Researcher: The target is a Lon N-terminal domain-containing protein from a Verrucomicrobiales bacterium.

Target: MLIPGKTPLMILSNATLFPGAILPLHIFEPRYRRMLSDVLESHRMFAIAMRRPGTRREVPMPVACLGVVRVCVGAPDGTSNLLLLGLKRIQCVGAARYKPYRVERVEPLDSTGEEAPEVSGLRDRLLTMVKDGLDQGMNGDLPSALPGMMLQSPVAPPDTVLSGMTAKNGMDILKKLDTAHRLADFVASTLLRNPLERQVVLESLDIKTRLVNVSHFLSMEIERNNMGPEGYS

Starting binder: DDDDDEDLLNLLKSYLYLRELEKKYGKKSKEARKFLFSLRFSTNIFAIDVSKDGFSSNSSFKATFNGKEYDVQILS

Structure prediction before any mutation:
């Protein structure tokens, strides 16, 4: 996939975009409303970077993810809600400009080591951990027949989320996480609550390392859910 | 593909609903975080299906969510 040499960059403290994942965004700040208007008139792409902790200025972590807008809903007040689909890991090389919004010079990053002999075993163990964690209720009140399809809320959720996902995305979709990089990125984007842990997995370009890191973090998530405290970060 | 567009709209509608939960109960409330976690799972299962699709066409229309009219763009 060809990517642009520079892209608008949105820096967030608590969100991480992964290839193959969807990140919902509420766009209300004037700079990002301008950015969204510009990208919707062009290639519809911008990147998400985690903010580097402990910095006085808005400094991105060195690895980010390029995304594409799939749905955008504009409200009468000029704000928007959108779904951003992750496309590619990118290296942040340096700002090309800061105003009216940050544009970053970027280079594509490729994952390596998918063919290493340990990868299939690590992948299979991770998949088993996901199944076991879901069976133990790590995701709340998921349906016993399929992982993650039943929602529970004190306020009635829209029916259409459950029916759309369950009917089309059931067990067969979960089995499509058969490639190691797709499984690792799914687990990190979906099941890990800690933004720094997600960023570590995003930065892990070697697939063996990525699987080891995400498996470690997932085991910690499962243990936290089994203990029952509500320590969401 | 037509089913994918409907599913995208339904996901976005659910995130608008999440914002109402956050407004009512607080962003760090058990209600909002539990719904967000479940919604994230469903969203990323769907994303597996559509992550390899090419982008060839766009749709633009008006839709009503919770009695309010919105301008919607679905972007392939």
């Amino acid at each position: 996939m060809l990517i642009p040499g520079k892209t608008p960059l949105m820096i967030l403290s608590n969100a991480t975009l992964f290839p193959g994942a969807i990140l919902p965004l509420h766009i209300f700040e004037p700079r990002y409303r301008r950015m969204l208007s510009d990208v919707l008139e062009s290639h519809r792409m911008f990147a998400i970077a985690m903010r580097r902790p402990g910095t006085r200025r808005e400094v991105p972590m060195p690895v980010a993810c390029l995304g594409v807008v799939r749905v955008c809903v504009g409200a009468p007040d000029g704000t928007s809600n959108l779904l951003l689909l992750g496309l590619k890991r990118i290296q942040c090389v340096g700002a090309a400009r800061y105003k009216p919004y940050r544009v970053e010079r970027v280079e594509p990053l490729d994952s390596t080591g998918e063919e290493a002999p340990e990868v299939s075993g690590l992948r299979d163990r991770l998949l088993t951990m996901v199944k076991d964690g879901l069976d133990q209720g790590m995701n709340g009140d998921l349906p016993s027949a399929l992982p993650g399809m039943m929602l529970q809320s004190p306020v009635a959720p829209p029916d259409t989320v459950l029916s759309g996902m369950t009917a089309k995305n059931g067990m067969d979709i979960l089995k499509k996480l058969d490639t190691a990089h797709r499984l690792a990125d799914f687990v990190a984007s979906t099941l890990l609550r800690n933004p720094l842990e997600r960023q570590v997995v995003l930065e892990s370009l070697d697939i063996k390392t990525r699987l080891v890191n995400v498996s470690h973090f997932l085991s910690m998530e499962i243990e936290r859910n089994n203990m029952g405290p509500e320590g969401y970060s | 593909d037509d089913d994918d567009d409907e599913d995208l709209l339904n996901l976005l509608k659910s995130y608008l609903y999440l914002r109402e939960l956050e407004k009512k109960y607080g962003k760090k409330s058990k209600e909002a975080r539990k719904f967000l976690f479940s919604l994230r799972f469903s969203t990323n299962i769907f994303a597996i299906d559509v992550s390899k699709d090419g982008f060839s066409s766009n749709s633009s229309f008006k839709a009503t969510f919770n009695g309010k009219e919105y301008d919607v763009q679905i972007l392939s």

What is the site like?

Modeller: It is a largely hydrophobic surface of helices, loops and strands, which the binder meets with two helices and a strand. All structures and binding effects here come from computation, not measurement.

Researcher: The first trial changes binder Asn10 to Val, Phe41 to Arg and Phe46 to Met. What would you expect for binding?

Modeller: Much weaker predicted binding, with no reliable pose. Asn10 originally meets target Thr160, and Phe46 target Met165. Phe41 sits among target Leu134, Phe186 and Leu191, probably a poor home for a charge, though no edit is isolated.

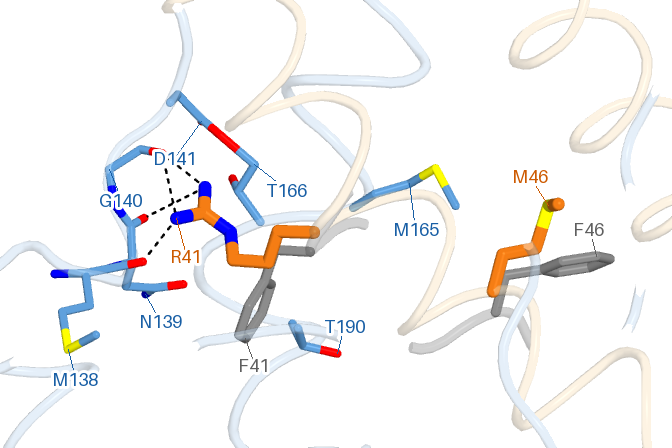
Phe41 to Arg and Phe46 to Met near target Met165 and Thr190, with old side chains gray, new ones orange and target residues blue. Here and below, any dashes link polar atoms that lie close in one sampled model; the text goes by what most predictions agree on, which may be fewer bonds.

Researcher: Is a variant with Leu12 to Arg, Leu21 to Met and Ala47 to Leu a stronger binder?

Modeller: No, it is predicted to be far weaker, and its placement is uncertain. Arginine may disrupt Leu12's hydrophobic contact with target Val73 and Leu83, or leucine may crowd target Ile22, which Ala47 touches. Leu21 has no consistent partner.

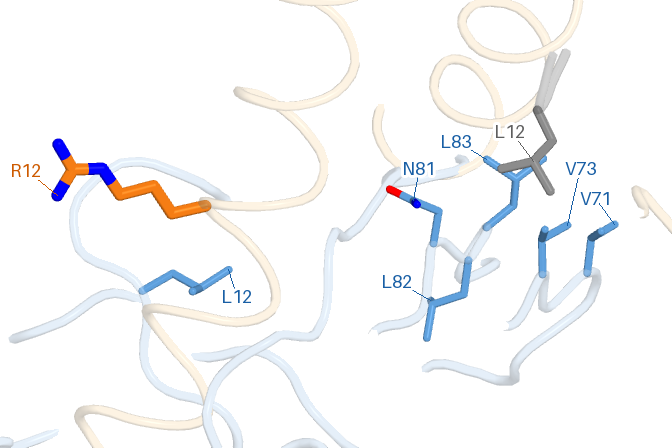
Leu12 to Arg, overlaid on the earlier pose, by target Val73 and Leu83.

Researcher: How do Leu21 to Glu and Phe37 to Ile alter the interaction?

Modeller: The predicted interaction is greatly diminished, again without a dependable pose. Phe37 rests against target Met138, Asn139 and Leu191, which a smaller, branched side chain may cover poorly.

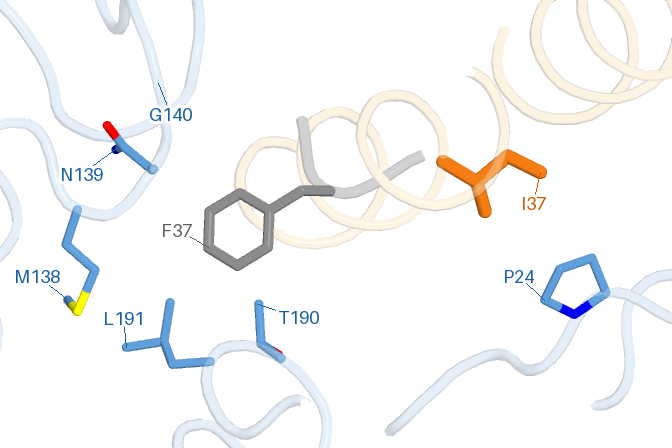
Phe37 to Ile, overlaid on the earlier pose, by target Met138 and Leu191.

Researcher: What would you expect from Leu21 to Asn with Phe37 to Leu?

Modeller: Weaker predicted binding and an unresolved pose. This trial and the previous one both remove the ring and make position 21 polar, so either change could be responsible. The starting binder remains the working design.

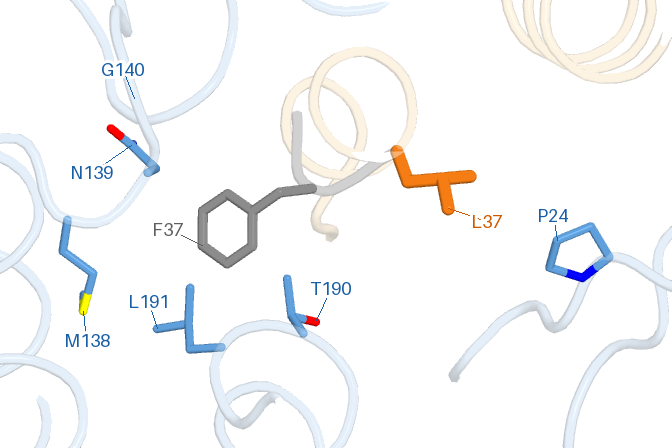
Phe37 to Leu, overlaid on the earlier pose, by target Met138 and Leu191.

Researcher: Do Leu12 to Ile, Arg19 to Thr and Lys34 to Ser make a stronger binder?

Modeller: Yes, far stronger in the prediction, and this becomes the working design. The pose shifts, with Ile12 meeting target Val71. Thr19 gives up the hydrogen bond to target His26, and Ser34 loses a glancing contact with target Asp141. The repositioning may matter more than any single contact.

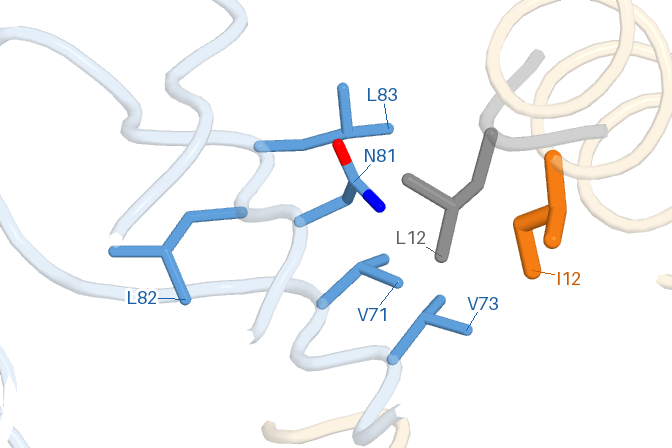
Leu12 to Ile beside target Val71, Val73 and Leu83.

Researcher: How do Thr19 to Arg, Leu39 to Phe and Val50 to Ile affect the interaction?

Modeller: The modelled interaction is enhanced, and all three carry forward. Arginine's long reach restores the hydrogen bond to target His26. Position 39 trades target Val161 for Pro24, a good partner for an aromatic ring, while Ile50 newly grazes target Ile22, Arg70 and Leu85. Any of these could contribute.

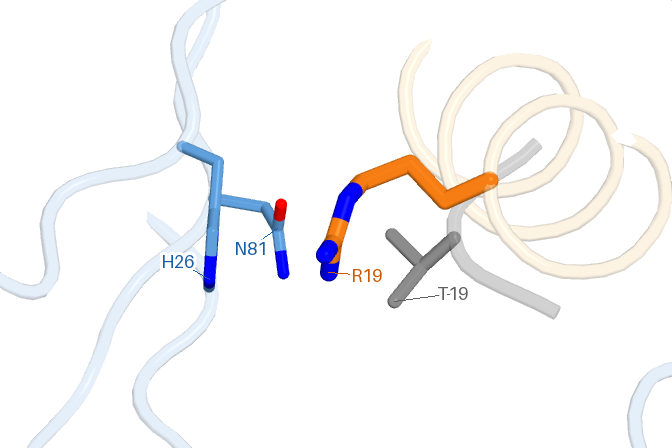
Thr19 to Arg beside target His26 and Asn81.

Researcher: What should Leu8 to Ile, Tyr25 to Val and Leu75 to Gln do?

Modeller: Weaken binding, the prediction suggests. Ile8 keeps target Val71 but loses Arg70, and Val25 misses target Met149 and Met150, which tyrosine brushes. Gln75 retains backbone pairing with target Arg70 but drops another hydrogen bond to it. Binder Ile12 also loses contacts, so the first helix may sit less snugly.

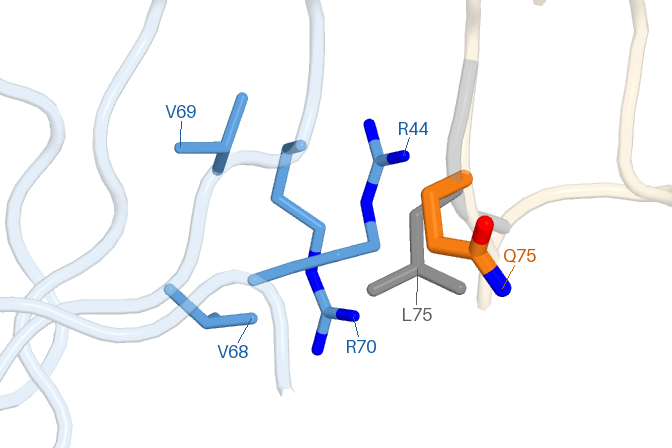
Leu75 to Gln beside target Arg44 and Arg70.

Researcher: Is the variant with Asn66 to Gln and Ser76 to Gln stronger?

Modeller: No, it is computed to be weaker. Gln66 loses target Pro154 and the hydrogen bond to target Val155's backbone, perhaps because it is too long. Position 76, previously just brushing target Arg70, gains a backbone hydrogen bond to target Arg44, apparently without compensating.

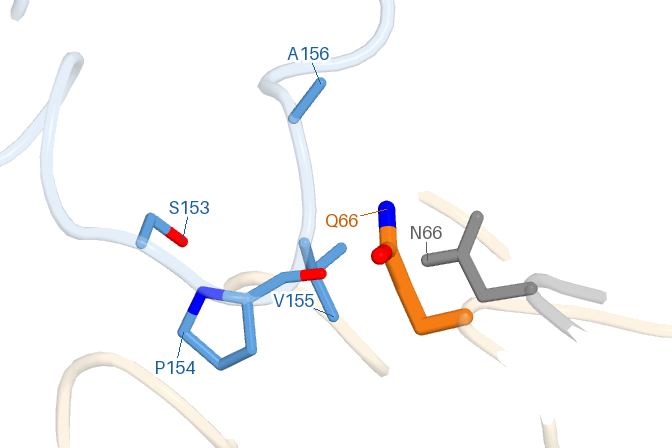
Asn66 to Gln beside target Pro154 and Val155.

Researcher: How do Glu31 to Leu, Asn58 to Gln and Ser76 to Glu change the interaction?

Modeller: The predicted interaction is diminished. Position 31 moves from target Met149 to Pro143 and Pro147. Glu76's backbone bonds to target Arg44, but Gln58 and binder Gln73 lose their hydrogen bonds to that arginine, a possibly unfavorable exchange.

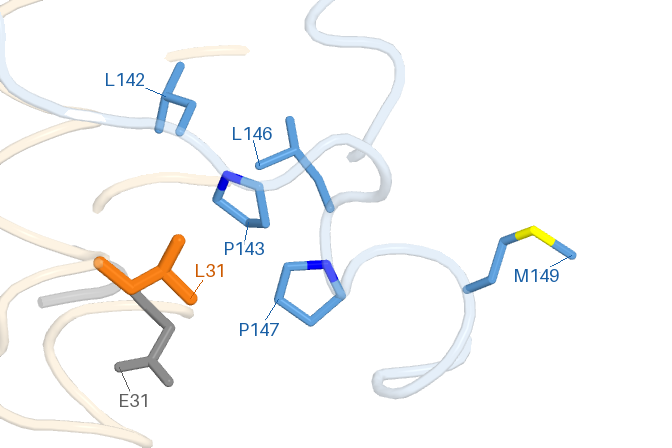
Glu31 to Leu near target Pro143, Pro147 and Met149.

Researcher: What would you expect from Leu16 to His and Leu75 to Ala?

Modeller: Probably no change in predicted binding, so the working design stays. His16 meets target Asn81 more lightly than leucine does. Ala75 preserves the contact with target Arg44 and the hydrogen bonds to target Arg70, suggesting that this position works mainly through its backbone.

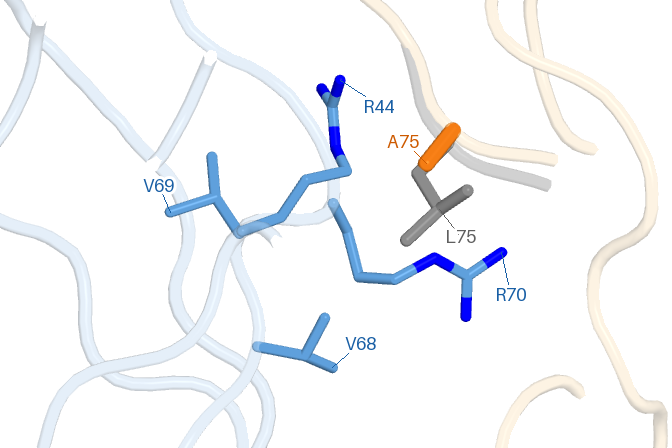
Leu75 to Ala beside target Arg44 and Arg70.

Researcher: Do Leu16 to His, Phe41 to Met and Ile48 to Ser give a stronger binder?

Modeller: No, a much weaker one in the model. Met41 keeps target Phe186 and Thr190 but loses Leu134 and Gly170. Ser48 exchanges hydrophobic contact with target Ile173 and Leu177 for a hydrogen bond to target Arg182. His16 leaves target Asn81, but was tolerated before, so lost hydrophobic bulk at 41 and 48 is the likelier cause.

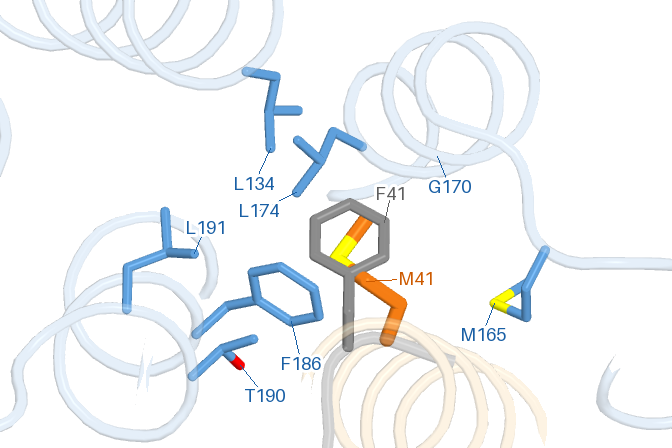
Phe41 to Met among target Leu134, Gly170 and Phe186.

Researcher: How do Leu21 to Ile and Lys68 to Ile affect the interaction?

Modeller: The predicted interaction is enhanced, and both join the working design. Neither old residue has a consistent target partner, whereas Ile21 skims target Leu146 and Ile68 rests against target Pro76. Together they plausibly extend the hydrophobic interface.

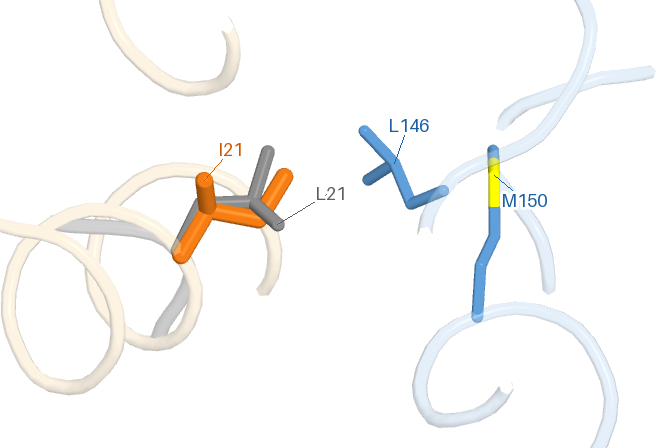
Leu21 to Ile near target Leu146 and Met150.

Researcher: What should Tyr17 to Glu and Ser42 to Ala do?

Modeller: Probably nothing to predicted binding, and they are not kept. Glu17 loses tyrosine's contacts with target Leu146, Ser153 and Val155, and its hydrogen bond to target Met150's backbone. Ala42 keeps target Met165 and adds Leu162. The contacts don't explain why the loss costs so little.

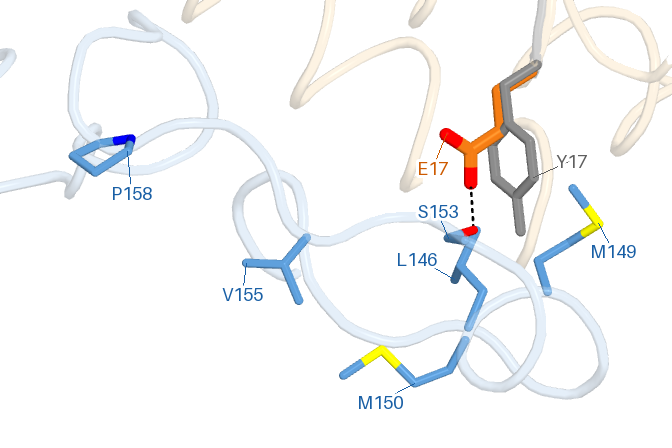
Tyr17 to Glu near target Leu146, Met150 and Val155.

Researcher: Is the variant with Leu8 to Asn, Ile12 to Val and Phe35 to Ile stronger?

Modeller: No, it is predicted to be far weaker. Asn8 loses target Arg70, Val12 loses target Asn81 and Leu82, and Ile35 leaves target Leu162, only grazing Leu142. Each edit removes hydrophobic surface, and the losses may add up.

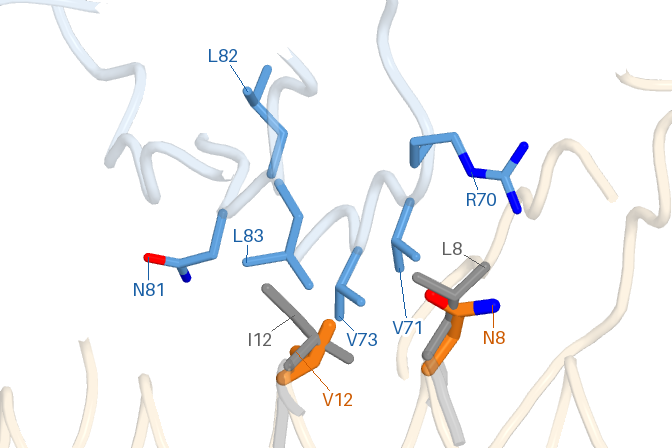
Ile12 to Val and Leu8 to Asn along target Arg70, Val71, Asn81 and Leu82.

Researcher: How do Tyr25 to Thr and Ser76 to Met alter the interaction?

Modeller: The computed interaction is greatly diminished. Thr25 loses faint contacts with target Pro147 and Met149, while Met76 brushes target Arg44 as well as Arg70. Elsewhere, binder Phe41 loses target Met165 and binder Thr43 loses target Ile22. The edited residues' light contacts don't explain so large a drop.

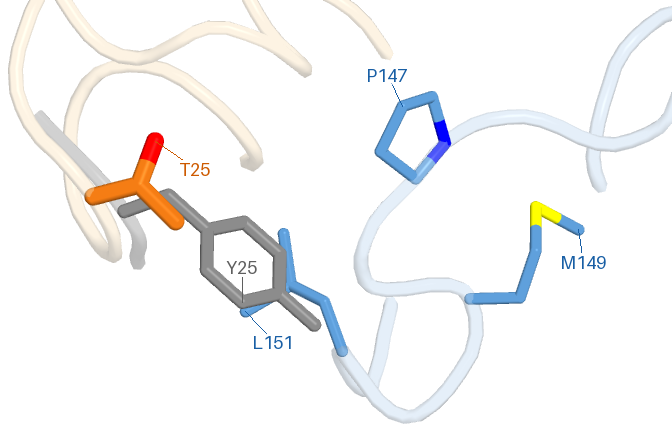
Tyr25 to Thr near target Pro147 and Met149.

Researcher: Which design is best overall?

Modeller: The working design, predicted to bind far better than the start, with a confidently modelled interface. It carries Ile12, Ile21, Ser34, Phe39, Ile50 and Ile68, with Arg19 restored.

Final binder: DDDDDEDLLNLIKSYLYLREIEKKYGKKSKEARSFLFSFRFSTNIFAIDISKDGFSSNSSFKATFNGIEYDVQILS

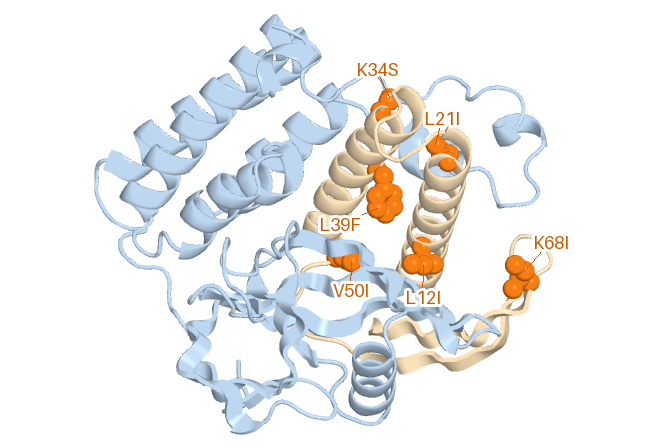
The final complex, with the target pale blue, the binder pale orange and side chains that differ from the start as orange spheres.

Researcher: What does this target want from a binder?

Modeller: The predictions favor large hydrophobic side chains: binder Phe37, Phe41, Ile45 and Ile48 over the target's helical patch around Phe186, and Leu8 and Ile12 against its strands near Val71. Binder Phe39 and Ile68 cover target prolines.

Polar groups suit specific partners: binder Arg19 with target His26, Asn44 with target Thr190, and Asn58 with target Arg44. Binder positions 71, 73 and 75 pair with the target's strand through their backbones.

The predictions argue against charging or shrinking binder positions 12 and 41, replacing Phe37 or Tyr25, making Ile48 polar, or enlarging Ser76. All these edits come in combinations, so their individual roles remain inferences.